Scientist: The target is a bacterial four-helix bundle protein, or one domain of it: MSKIINHQDLEVYQLAFVNAMEIFNLSNNFPRSELYSLTDQIRRSSRSVCANLAEAFRKRRYRKAFIAKLSDAESEAAETQVWLDFAFNCNYIDENTKDYLHLQYNFIIGKLVNMINNSDKWSL

The starting binder is a nanobody: EVKLVESGGGLVQPGGSLRLSCAASGGSVSDYFNGWYRQTPGKQRDLVADINILGIPNYGDSVKGRFTISRDNTKNTVYLQMNSLKPEDTAVYYCARRKRLTPRSPGIIKTYWGQGTQVTVSS

Computed backbone of the complex, before any changes:
């Protein structure tokens, strides 16, 4: 494993960050009535995937804490999928947009599950 | 304005290899999310692989370890290297690209599709 020095070097972090920025841009088109509700919630959850990954990376020497923060990131990714479902069912986004971002968050979840299952390989 | 042309499909024996190419006119490959999808008759299109604007690939579970997506920014082309082909890989393969959203973008992801190229794996 080469060149993983900071959390930004993790592929899952980079994927989560790109998709959080897609969520930010997508939610600019949500009605202003959602600003402090759906828009706020989906932005919070998508960004929290990144934040929990950064925290997990810094807690690698503590295996239980590492796994706990990765599980928090996984939960936030799943929560983002819930908000995408609401955005679709409220007609703020179309089905293709919902399906694409759902798939991206499935990739993120899969990478997080893999890290959890291989936590011994990440411990310092 | 974005036009995608797939090539490299064909008939191959099980265990064989093929390389698909998706040449694009209009737009730079680095400004887009690029992907390969496949479809069999009567089924939905399934993601095979995608590669994001940072060059990070993702693969469907059935092809992980056997297929490799890559891009060549200078040729504006995306490739799918398919190794260890199985009969269940038989499908029409489509390349797709999606422009990244910006603050000025509409809230709808527009996907550009190629016409598809047939891959058939049989003895």
């Amino acid at each position: 494993m080469s060149k993983i020095i900071n959390h930004q070097d993790l592929e899952v972090y980079q994927l989560a960050f790109v998709n959080a920025m897609e969520i930010f841009n997508l939610s600019n088109n949500f009605p202003r009535s959602e600003l402090y509700s759906l828009t706020d919630q989906i932005r919070r959850s998508s960004r929290s995937v990144c934040a929990n990954l950064a925290e997990a990376f810094r807690k690698r020497r503590y295996r239980k804490a590492f796994i706990a923060k990765l599980s928090d990131a996984e939960s936030e990714a799943a929560e983002t999928q819930v908000w995408l479902d609401f955005a679709f069912n409220c007609n703020y986004i179309d089905e293709n947009t919902k399906d694409y971002l759902h798939l991206q968050y499935n990739f993120i979840i899969g990478k997080l599950v893999n890290m959890i299952n291989n936590s011994d390989k990440w411990s310092l | 304005e974005v036009k995608l042309v797939e090539s490299g499909g064909g008939l191959v024996q099980p265990g064989g290899s093929l390389r698909l190419s998706c040449a694009a006119s209009g737009g730079s490959v680095s400004d887009y999310f690029n992907g390969w999808y496949r479809q069999t008759p009567g089924k939905q299109r399934d993601l095979v692989a995608d590669i994001n604007i940072l060059g990070i690939p993702n693969y469907g579970d059935s092809v992980k370890g056997r297929f490799t997506i890559s891009r060549d920014n200078t040729k504006n082309t995306v490739y799918l290297q398919m190794n260890s082909l199985k009969p269940e890989d038989t499908a029409v393969y489509y390349c797709a690209r999606r422009k990244r959203l910006t603050p000025r973008s509409p809230g709808i992801i527009k996907t550009y599709w190629g016409q598809g190229t047939q891959v058939t794996v049989s003895s």

Where does it sit?

Colleague: On a mostly helical surface, including the target's V18, E22, Y100 and F107. Every structure and outcome here is a prediction, not a measurement. Each design is compared with the incumbent, the best so far, and only improvements carry forward.

Scientist: Is S105R, in CDR3, a downgrade from the start?

Colleague: Yes, a predicted downgrade. Serine only grazes the target's N29. With the long, charged arginine, the binder cannot be placed reliably, so the contacts leave the cause open.

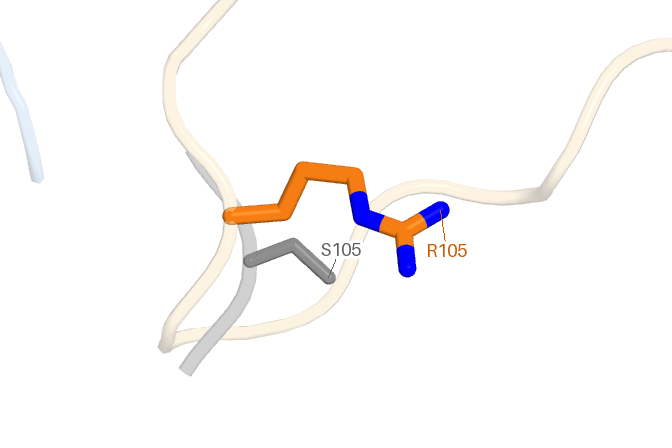
S105R, with no target residue near enough to draw; close-ups show old side chains in gray, new ones in orange and target residues in blue. Dashes in these pictures mark polar contacts in a single prediction; the description keeps to bonds found in a majority of the models.

Scientist: Does P103H leave binding unchanged?

Colleague: No, predicted binding goes down. This CDR3 proline brushes the target's N25 and N28, and the histidine design has no dependable pose. Proline restricts the backbone, so it may help shape the loop.

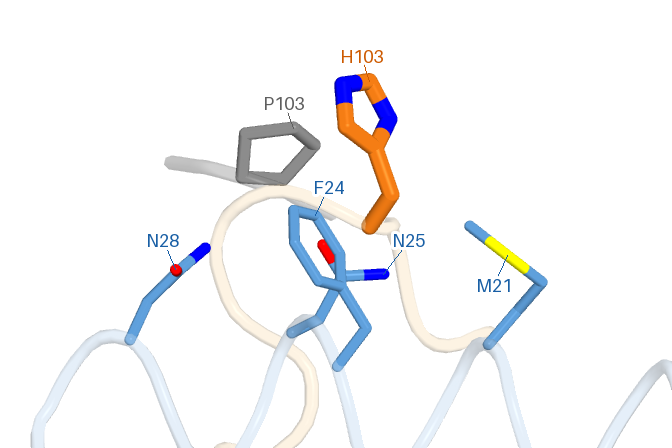
P103H laid onto the incumbent's pose, with target M21, F24, N25 and N28.

Scientist: What is the expected effect of G107L?

Colleague: It is expected to diminish binding. This CDR3 glycine lies lightly against the target's L26, N29, I93 and T97. Leucine may be too bulky there, though its placement is uncertain.

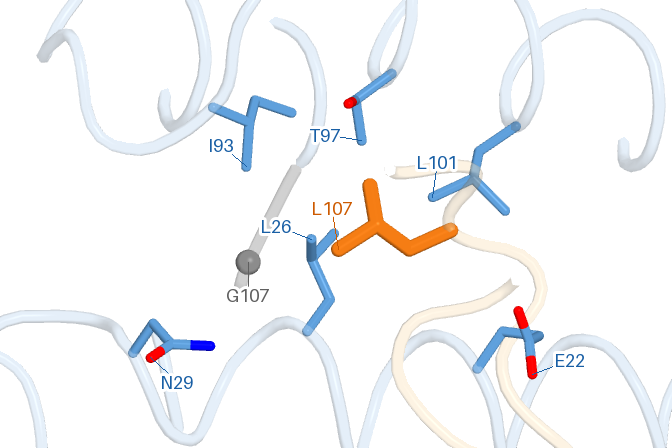
G107L laid onto the incumbent's pose, with target residues including L26, N29, I93 and T97.

Scientist: How would you categorise I109A?

Colleague: Affinity-reducing, as modelled. This CDR3 isoleucine rests against the target's T97 and Y100, and its backbone hydrogen-bonds to T97. Alanine yields no trustworthy pose, plausibly because a methyl group cannot cover the same surface.

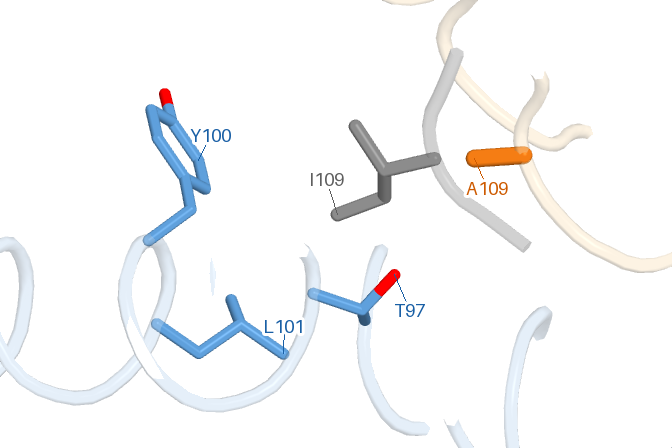
I109A with target T97, Y100 and L101.

Scientist: Should I expect P57T to leave binding intact, or change it?

Colleague: Expect a change for the better, making this the incumbent. Both residues at this CDR2 position just skim the target's K111, so the contacts don't explain the gain. Threonine may let the backbone settle more comfortably.

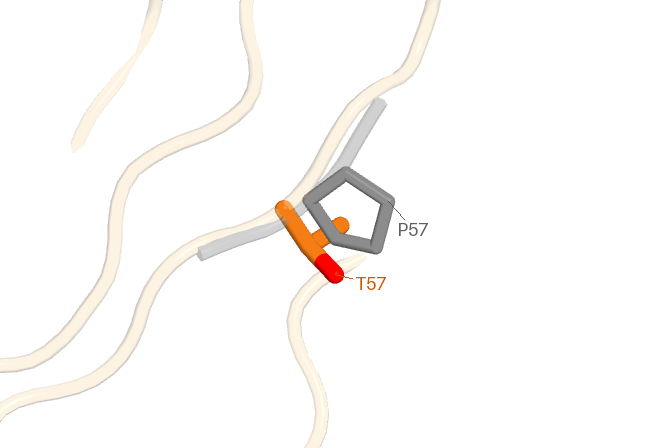
P57T, with no target residue close enough to draw.

Scientist: Does N58M reduce affinity?

Colleague: Yes, it reduces predicted affinity. The CDR2 asparagine lies against the target's F107. Methionine keeps that contact and reaches target L15, but the hydrogen bond from binder D50 to target Q104 disappears. That loss may outweigh the added nonpolar contact.

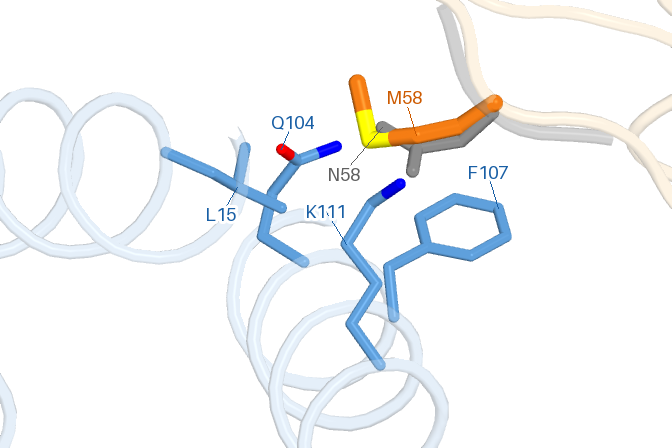
N58M with target L15, Q104, F107 and K111.

Scientist: Should the binder's L101R count as a downgrade?

Colleague: Yes, a large predicted downgrade. This CDR3 leucine nestles against the target's E22, N25 and L26, with backbone hydrogen bonds to E22 and N25. Arginine gives no reliable pose. Although E22 offers an opposite charge, the spot seems to suit a compact hydrophobic group.

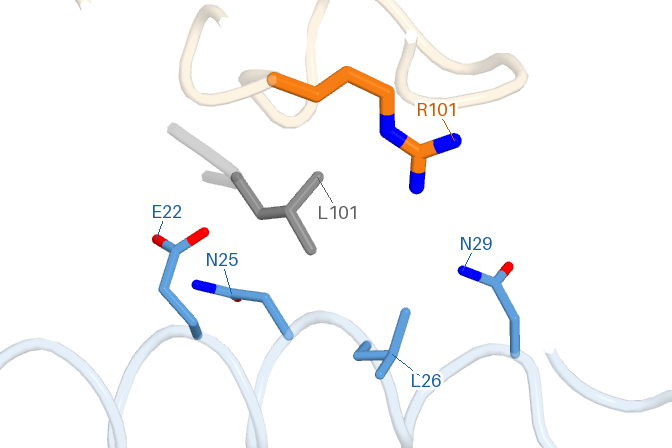
L101R laid onto the incumbent's pose, with target E22, N25, L26 and N29.

Scientist: Does L101T, at the same position, leave binding unchanged?

Colleague: No, computed binding goes down. Threonine keeps the backbone bond to target E22 and makes side-chain hydrogen bonds to E22 and N25, but loses the backbone bond to N25 and the contact with L26. Both replacements suggest that polar groups substitute poorly for leucine's packing.

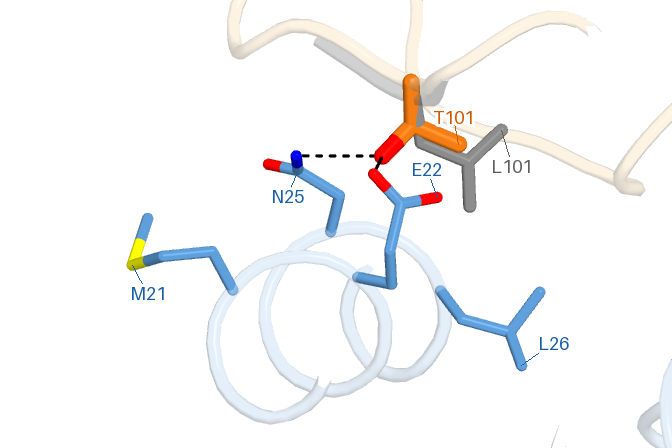
L101T with target M21, E22, N25 and L26.

Scientist: What should I56P do to binding?

Colleague: It is expected to diminish it greatly. This CDR2 isoleucine spans the target's E11, Q14 and L15, whereas the proline design cannot be placed with confidence. Proline probably sacrifices that reach and may distort the loop.

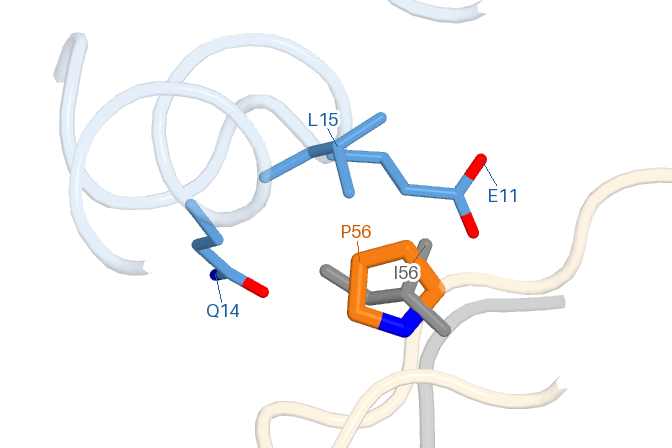
I56P laid onto the incumbent's pose, with target E11, Q14 and L15.

Scientist: Is L54W affinity-enhancing, affinity-reducing or neutral?

Colleague: Strongly affinity-reducing, by prediction. The CDR2 leucine makes a hydrophobic contact with the target's V18. Tryptophan leaves the pose unresolved; its broad, rigid ring system may not fit against the helix.

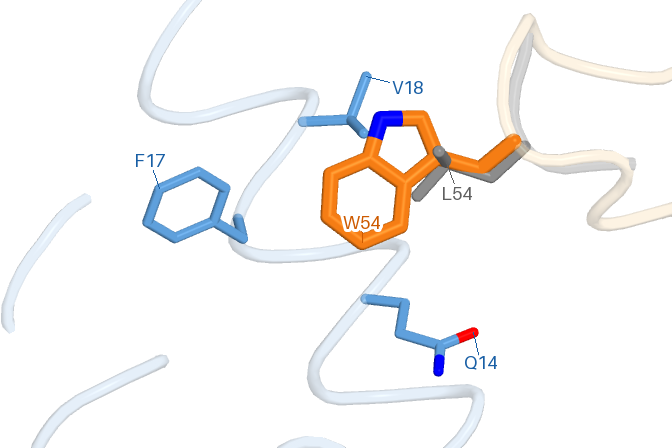
L54W with target Q14, F17 and V18.

Scientist: Would N58L leave binding intact, or change it?

Colleague: The predicted change is for the worse. Like methionine, leucine adds target L15 to the existing F107 contact, while binder D50 loses its hydrogen bond to target Q104. The repetition suggests that asparagine supports a polar arrangement that hydrophobic replacements disturb.

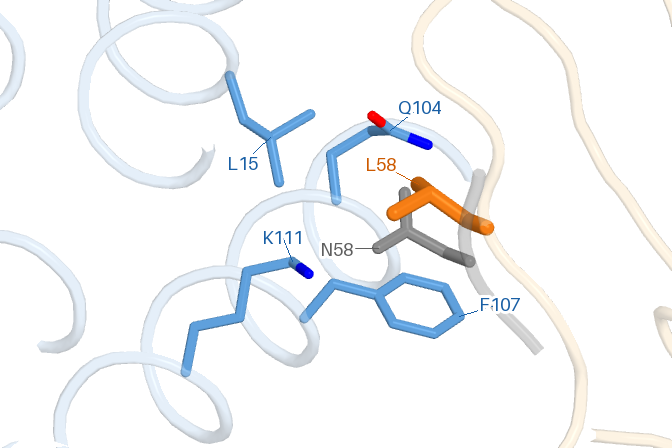
N58L with target L15, Q104, F107 and K111.

Scientist: Does F33I, in CDR1, reduce affinity?

Colleague: Yes, modelled affinity falls. Phenylalanine presses on the target's V18 and E22, while isoleucine meets target Y100 instead. Binder L101 also stops packing against target E22, although binder T111 gains a hydrogen bond to target N96. The aromatic ring apparently fills this space better.

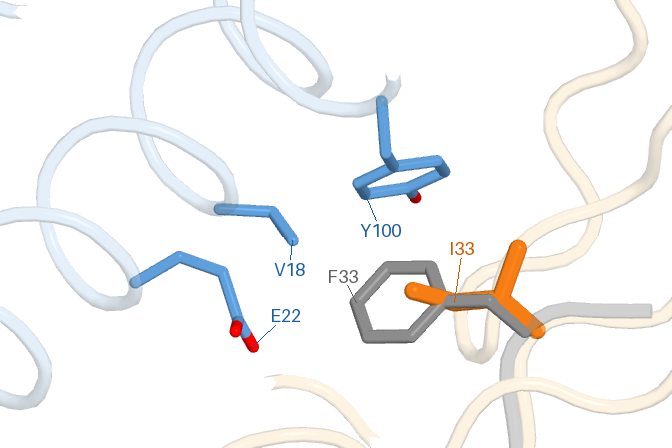
F33I with target V18, E22 and Y100.

Scientist: Is the binder's R100T a downgrade from the incumbent?

Colleague: Yes, it is predicted to be a severe one. This CDR3 arginine makes only glancing contact with the target's E22, and threonine produces no convincing pose. So faint a contact hardly explains so large a drop.

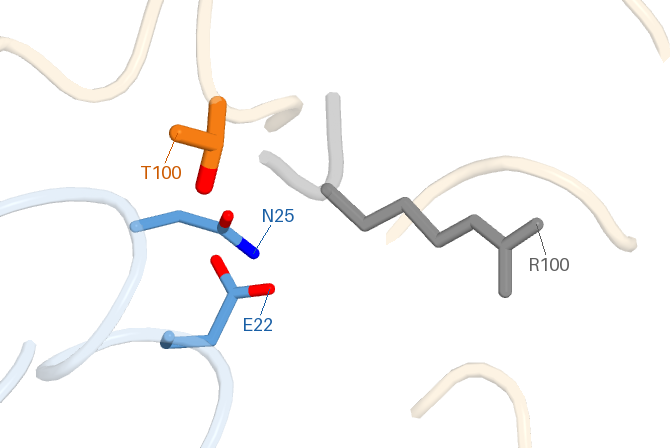
R100T laid onto the incumbent's pose, with target E22 and N25.

Scientist: Does R100P leave binding unchanged?

Colleague: No, predicted binding goes up sharply, and R100P joins P57T in the incumbent. Proline, like arginine, scarcely meets the target's E22, and the gains appear elsewhere. Binder R98 forms a salt bridge with E22 and a hydrogen bond to target Y100, while the backbone of binder T57 hydrogen-bonds to target K111. Since threonine also removes the charge, that alone is an unlikely explanation. Proline may hold CDR3 in a shape that presents R98 well.

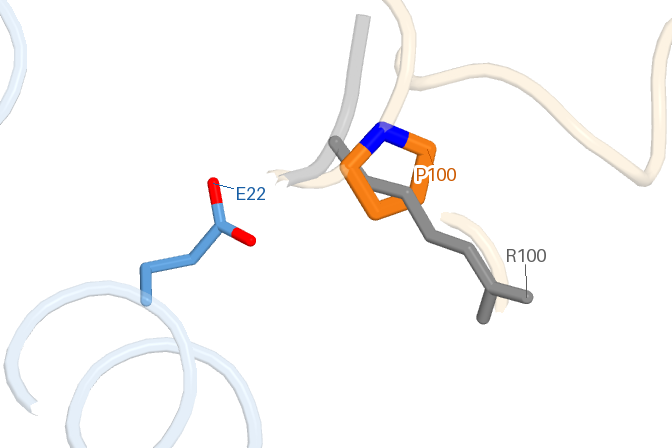
R100P with target E22.

Scientist: What is the expected effect of the binder's T111L?

Colleague: It is expected to enhance binding, and it carries forward. This CDR3 threonine has no persistent contact with the target. Leucine just reaches target Y100, and binder I108 now settles against target D94. The benefit may come partly from how the neighbouring loop sits.

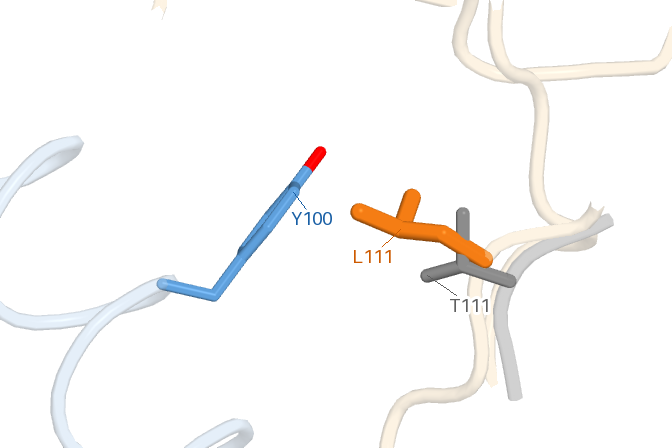
T111L with target Y100.

Scientist: Which design ranks best overall?

Colleague: P57T+R100P+T111L, which ranks far above the start and has a confidently predicted interface. Its sequence is: EVKLVESGGGLVQPGGSLRLSCAASGGSVSDYFNGWYRQTPGKQRDLVADINILGITNYGDSVKGRFTISRDNTKNTVYLQMNSLKPEDTAVYYCARRKPLTPRSPGIIKLYWGQGTQVTVSS

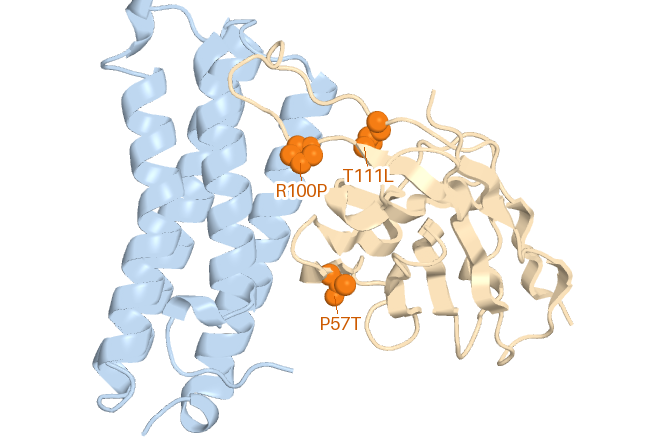
The final complex, with the target pale blue, the binder pale orange and the side chains of P57T+R100P+T111L as orange spheres.

Scientist: What does this target want from a binder?

Colleague: The predictions favor well-fitted hydrophobic side chains along its helices. Binder F33 and L54 cover target V18, binder I56 spans target E11, Q14 and L15, and binder L101 meets target L26. Binder I109 covers target T97 and Y100, and the framework's L47, never varied here, lies against target L103 and F107.

Among polar contacts, they favor binder R98 pairing with target E22 and binder D50 bonding to target Q104, with asparagine kept at binder position 58. Threonine at 57, proline at 100 and leucine at 111 are preferred despite little side-chain contact, perhaps because they position the loops.

In the binder, they disfavor extra bulk at 54 and 107, a shortened side chain at 109, isoleucine at 33, proline at 56, hydrophobic replacements at 58 and polar ones at 101. Light contact does not make a position free to change, either: threonine at 100, histidine at 103 and arginine at 105 all lower predicted binding.